Our target is a bacterial protein containing a Panacea domain. The site we are looking at is a broad surface of helices and loops, mixing aromatic, aliphatic and charged side chains.

Here is the target sequence: MFVKNAIYYARQVIGYCNNHGYLISNLQLQKILYFLQMQNFKYNEPNMPLFDDDFVAYPYGPIIHEVYSRYSIFASGPIQDYVDDEIWLSDNQIRLIEACLQINPWKLVDMSHKIGGAWDITYKNRDGIGNTIEKDLIYKEARGL

And here is our starting minibinder, 64 residues with three helices: MDYRLSKEELREVFKEFMEEIKDALSEEELKRLEEQFEEFIEEYGSSTLLKKVEKLDSLQFNER

Structure prediction before any mutation:
């Protein structure tokens, strides 16, 4: 079983944006990765994640620490990173990325705070700050369970 | 129990984010970030934003 990591998909998203002249920030990237994992669980079971890295529950929503740290040098501004990887994103993934880029990043944060959703259950009004968001919870949110 | 963030709580989330990153930002970048957040607050619940949200929701959730 070969499951890609979140850095692979971060590079896919950034590379796609670079090829199209789209600007993307670290915060937008985090939300896009979260929604891509949720999209994956719309069609796949919890043992088939898009990437294996876990999100943690921060006040500004789900964060993959390794990806967040890698692009932290850009703070809130556009990520300026060269990506030479070939882009293998599906049409559904591309539509999701572009939809996210059309939405104010703070609305994406708000959407990641869905009542009764994976972040909300884990964060538990700050009691679970920094705790791992279980993939099963993301799966359940995607499926409306 | 219904745990829902109010606009006030979203402002607190924004303040926490700002405190984390502001040392890496110029005054102009800080102002742009503040304007971006206030734009979100002003748009909150607008029909245009709601339509974009509904499109994104359809891409990541099963319908019920």
């Amino acid at each position: 079983m070969f499951v890609k990591n979140a850095i692979y998909y971060a590079r896919q998203v950034i590379g796609y944006c670079n090829n199209h002249g789209y600007l993307i920030s670290n915060l937008q990237l985090q939300k896009i990765l979260y929604f891509l994992q949720m999209q994956n669980f719309k069609y796949n079971e919890p043992n088939m994640p898009l990437f294996d890295d876990d999100f943690v529950a921060y006040p500004y929503g789900p964060i993959i620490h390794e990806v967040y740290s890698r692009y932290s040098i850009f703070a809130s501004g556009p990520i300026q990173d060269y990506v030479d990887d070939e882009i293998w994103l599906s049409d559904n993934q591309i539509r999701l990325i572009e939809a996210c880029l059309q939405i104010n990043p703070w609305k994406l944060v708000d959407m990641s705070h869905k009542i009764g959703g994976a972040w909300d259950i884990t964060y538990k009004n700050r009691d679970g700050i920094g705790n791992t968001i279980e993939k099963d919870l993301i799966y359940k949110e995607a499926r409306g369970l | 129990m219904d745990y829902r963030l109010s606009k006030e709580e979203l402002r607190e989330v924004f303040k926490e984010f700002m405190e984390e990153i502001k040392d890496a930002l110029s005054e102009e970048e800080l102002k742009r970030l503040e304007e971006q957040f206030e734009e979100f607050i002003e748009e909150y619940g607008s029909s245009t934003l709601l339509k974009k949200v509904e499109k994104l929701d359809s891409l990541q959730f099963n319908e019920r």

All the structures and outcomes are computed rather than measured, so real binding may differ.

We begin with E16W+K52N. Provided these replacements are present, the binder's hold is predicted to loosen. Originally, binder E16 lies against target P59 and forms a salt bridge with R126, while binder K52 hydrogen-bonds to the backbone of target Q102. Tryptophan has no charge and asparagine has less reach, so both links may suffer, but the variant cannot be placed reliably enough to tell. The starting design remains the current lead.

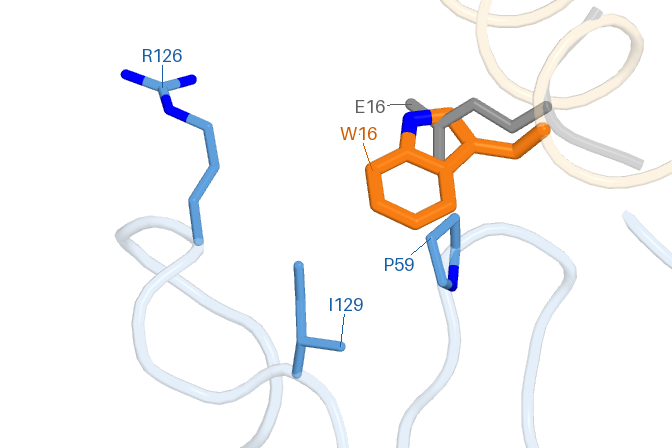
E16W, with the old side chain gray, the new one orange, and target P59, R126 and I129 blue. Only one of the repeated predictions is pictured each time, with dashes for its possible hydrogen bonds; the text counts only contacts that most of the models share.

Next, F40Y: predicted binding improves greatly over the current lead. The ring still rests against target N104, W106 and K107, and its new hydroxyl hydrogen-bonds to target D110, which binder L5 now touches too. Tyrosine plausibly suits this spot because it preserves the aromatic packing while offering a polar tip to a charged neighbourhood. We carry it forward.

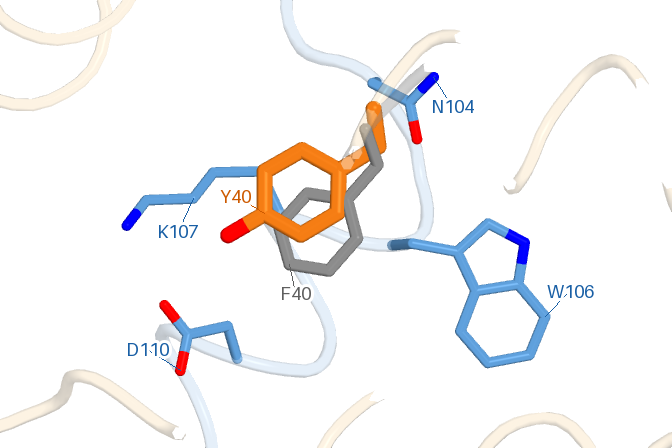
F40Y beside target N104, W106, K107 and D110.

With R4G+L5K+V13I, the modelled interface is likely worse than the current lead's. Binder R4 makes only glancing contact at this stage, and position 13 meets target Y60 either way. The clearest change is at position 5, where lysine gives up leucine's packing and backbone hydrogen bond with target D110 and reaches W119. That may be the cost, though we cannot separate the three replacements. None is kept.

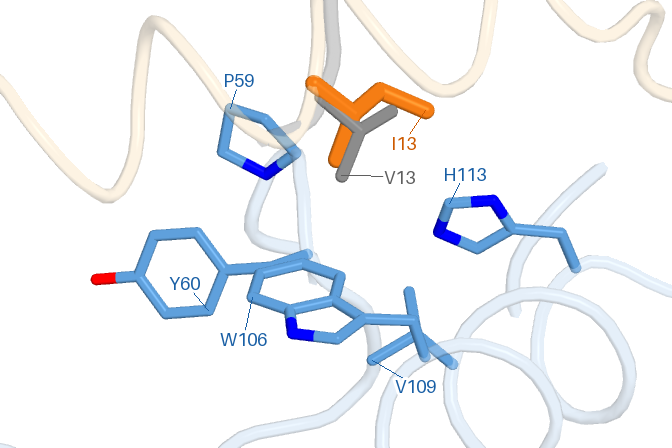
V13I near target P59, Y60 and H113.

The V13I+E29Q+Q36E design shows sharply reduced predicted binding, and we leave it behind. Binder I13 adds contacts with target P59 and H113, while binder Q29 only grazes target S76. At position 36, glutamate keeps the backbone hydrogen bond to target N104 but loses glutamine's packing and hydrogen bond with W106. V13I has now appeared in two setbacks, which raises suspicion without proving anything.

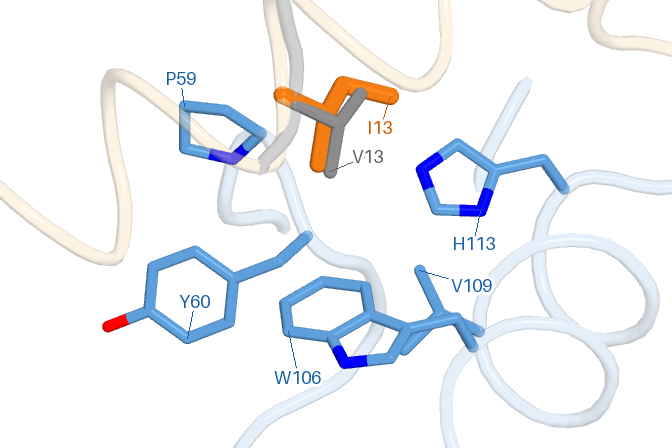
V13I among target P59, Y60, W106, V109 and H113.

In the modelled complex, L10M+E29Q+N62G binds more favorably than the current lead and takes its place. Where binder L10 hardly reached the surface, the longer, flexible methionine settles onto target W106, V109 and D110. Binder Q29 hydrogen-bonds to the backbone of target F74. Together, these gains seem to outweigh the losses, which include position 62's backbone hydrogen bond with target A142.

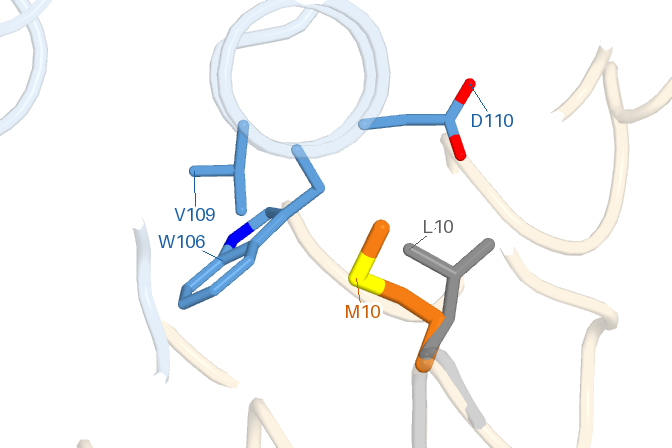
L10M beside target W106, V109 and D110.

The L59F replacement seems to hurt predicted binding badly. Binder L59 rests on target R95 and makes a backbone hydrogen bond to Q39, whereas phenylalanine finds no lasting contact. Nearby, binder L56 loses touch with target F35. The rigid ring probably cannot fit where leucine does, so leucine stays.

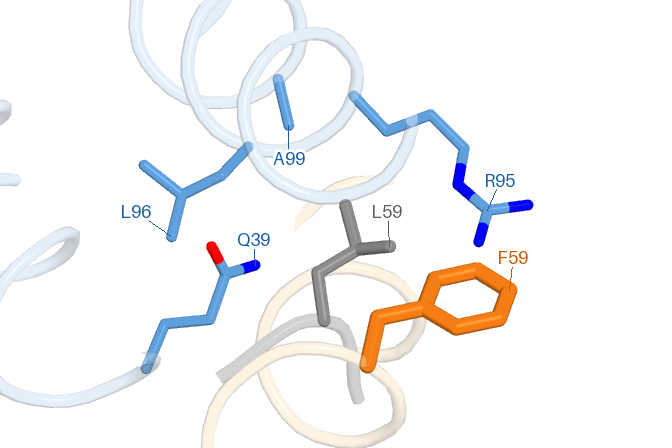
L59F near target Q39, R95, L96 and A99.

Provided L25Q+L49V is present, we expect the binder's hold to loosen considerably. In the current lead, loop residue L25 skims target A75 and S76, and L49, in the binder's third helix, leans on target K107. Valine is shorter and less comfortable in a helix, which could matter, but this design has no dependable placement from which to read a cause. Both leucines remain.

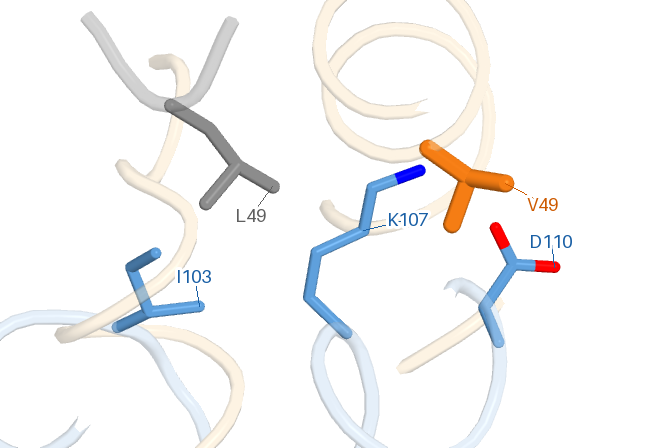
L49V, laid onto the earlier design's pose, with target I103, K107 and D110.

Now L49Y+E63W: computed binding deteriorates steeply, and the pair is dropped. Binder Y49 retains the contact with target K107 and adds a hydrogen bond to D110, while binder W63 merely brushes target K42. Elsewhere, contacts shift both ways, with binder R4 and Q36 losing hydrogen bonds to target D110 and W106, respectively. An attractive local bond may come at the price of disturbing others.

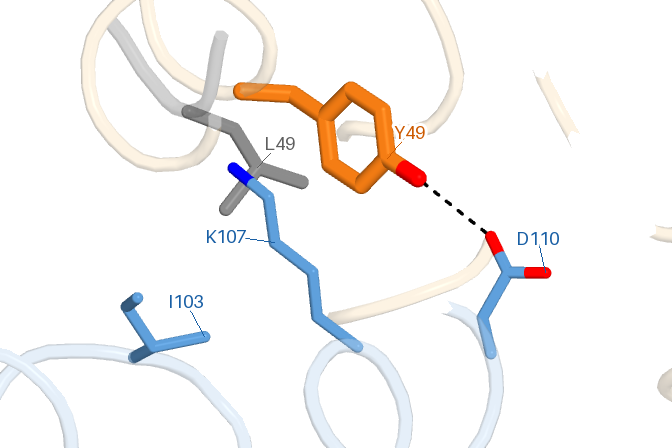
L49Y beside target I103, K107 and D110.

For Q36E+Q60I, the predicted interface is likely better, and this becomes the current lead. Binder I60 touches target M38 as well as F35, and a hydrophobic side chain is a natural partner for those two. Binder E36 again gives up its contacts with target W106. That makes isoleucine the more appealing explanation, although neither replacement is tested alone.

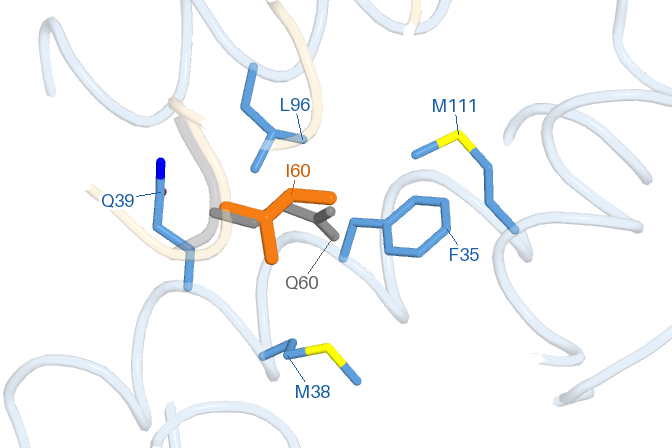
Q60I with target F35, M38, Q39, L96 and M111.

The Y3K design shows essentially unchanged predicted binding. This binder loop position trades target K107 for I115. Its neighbour R4 loses its backbone hydrogen bond to target D110 and its packing on H113, and approaches the like charge of target K107. The loop apparently tolerates some rearrangement, but with no gain we keep tyrosine.

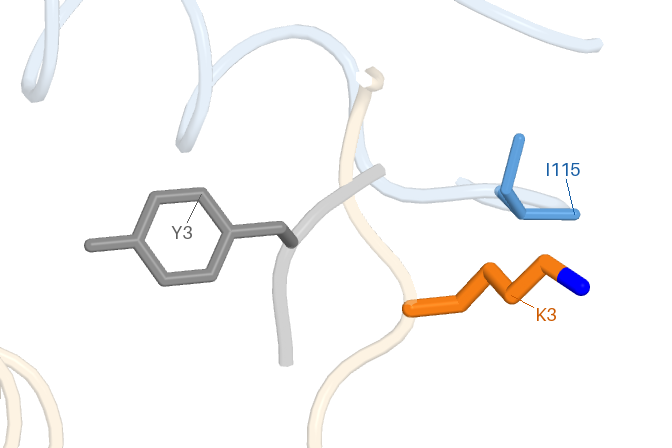
Y3K near target I115, with the old binder laid onto the new pose.

When the complex is modelled, R4G+L33V binds less favorably than the current lead, so it goes no further. Glycine surrenders binder R4's salt bridge with target D120 and its hydrogen bonds to D110 and H113. Binder V33 still touches target S76, as leucine did. The arginine losses are the most visible, but visible does not mean decisive: valine could instead be unsettling the second helix.

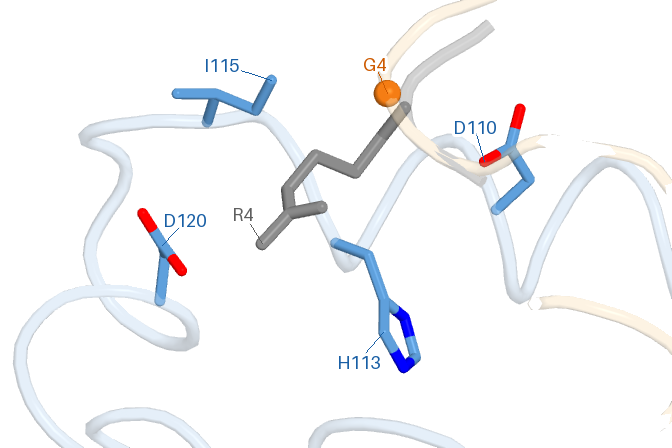
R4G beside target D110, H113, I115 and D120.

The Y40R+F61H pair seems to do heavy damage to predicted binding, and we discard it. Binder R40 holds on to target N104 but leaves W106 and K107. Binder H61 gains target K114 and a hydrogen bond to E141, while losing A142 and the backbone bond to K42. Removing the ring at position 40 is a plausible cause, though histidine may contribute.

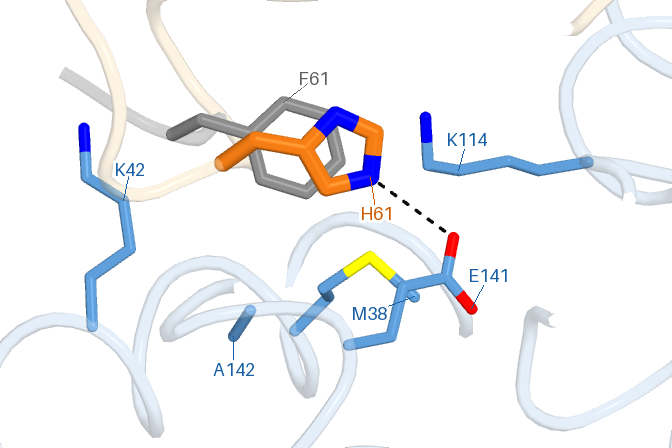
F61H among target M38, K42, K114, E141 and A142.

With F61Y present, the binder's grip is expected to stay about the same. Tyrosine preserves the packing on target M38, E141 and A142 and the backbone bond to K42, adding contact with K114 and a hydrogen bond to E141. Perhaps that bond only repays the cost of displacing water. We stay with phenylalanine.

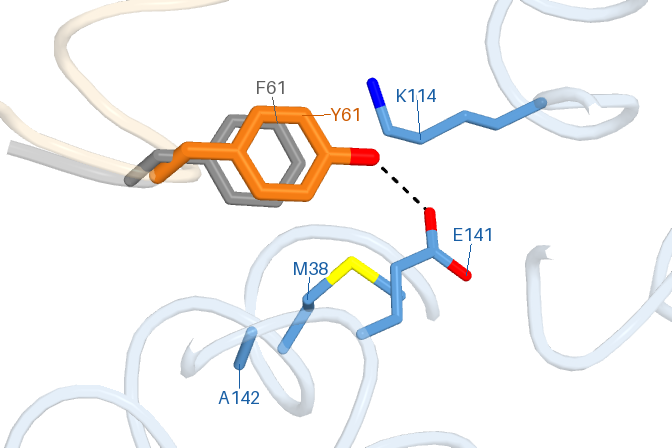
F61Y with target M38, K114, E141 and A142.

Then L56I: predicted binding holds steady against the current lead. Both isomers cover the hydrophobic patch formed by target A99, C100, I103 and M111, with some contacts shifting around them. The patch seems to accept either branching pattern, and we retain leucine.

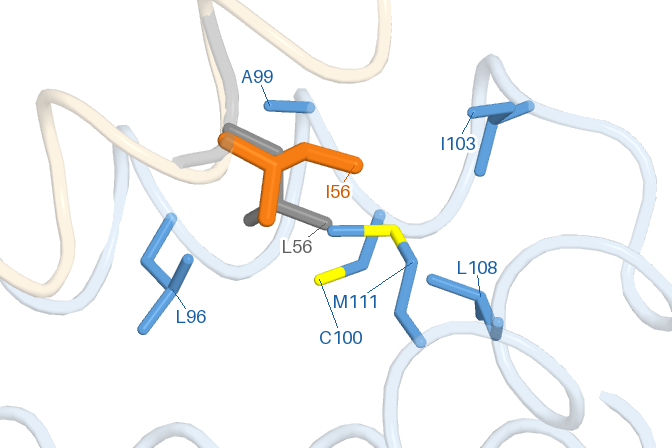
L56I among target A99, C100, I103 and M111.

For F17I+E43N, the computed interface is likely far worse than the current lead's. Binder F17 spans target L27, Y60 and W106; isoleucine exchanges L27 for P59. Target Y60 also loses its contact with binder V13 and its hydrogen bond with binder E20. Since binder E43 scarcely met the target, the missing ring is the likelier cause, though it is not isolated. We keep neither replacement.

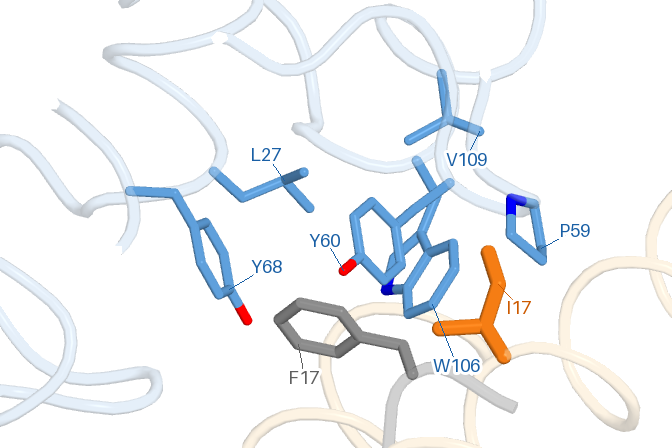
F17I among target L27, P59, Y60 and W106.

The R4G+E20D design shows about the same predicted binding, leaving the current lead in place. Binder D20, though shorter than glutamate, still packs against target Y60 and hydrogen-bonds to it. Glycine again removes binder R4's polar links, so they appear dispensable unless aspartate compensates. That shifts suspicion for the R4G+L33V result toward valine.

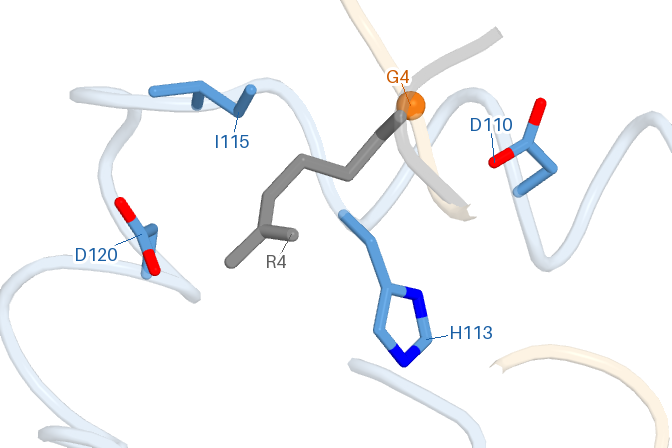
R4G near target D110, H113, I115 and D120.

In the predicted complex, F14L+E20I+F61W binds less favorably and is set aside. Binder L14 still touches target W106, but binder I20 cannot make the side-chain hydrogen bond to target Y60. Binder W61 spreads onto target F35, M111 and K114 and bonds to E141, yet loses A142 and the backbone bond to K42. The lost hydrogen bonds may outweigh the wider packing, though any of the three replacements could be responsible.

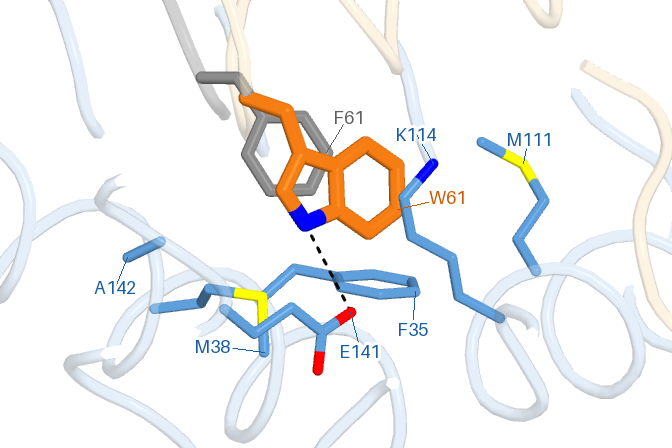
F61W among target F35, M38, M111, K114, E141 and A142.

Our best design overall therefore carries L10M+E29Q+Q36E+F40Y+Q60I+N62G. It is predicted to bind far better than the start, with a confidently modelled interface.

Here is its sequence: MDYRLSKEEMREVFKEFMEEIKDALSEEQLKRLEEEFEEYIEEYGSSTLLKKVEKLDSLIFGER

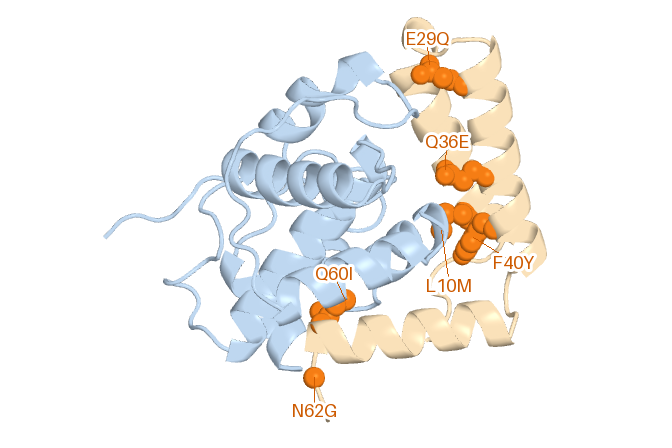
The final complex, with the target pale blue, the binder pale orange, and side chains that differ from the start as orange spheres.

So what does this target want? The predictions favor hydrophobic side chains around target W106, supplied by binder M10, F14, F17, F37 and Y40, with tyrosine at 40 the one gain demonstrated on its own. Around that core, the favored designs have an acid at binder position 20 bonding to target Y60, binder E16 paired with target R126, and binder Q29 reaching the backbone of target F74.

Along the binder's third helix, the predictions favor leucine at 49 and 59, leucine or isoleucine at 56, isoleucine at 60, and phenylalanine or tyrosine at 61. Loop positions 3 and 4 look more forgiving. The clearest thing to avoid is phenylalanine at 59. With less certainty, because these replacements came in combinations, the predictions also argue against removing the rings at 17 and 40, enlarging V13 to isoleucine, or putting valine at 33 or 49.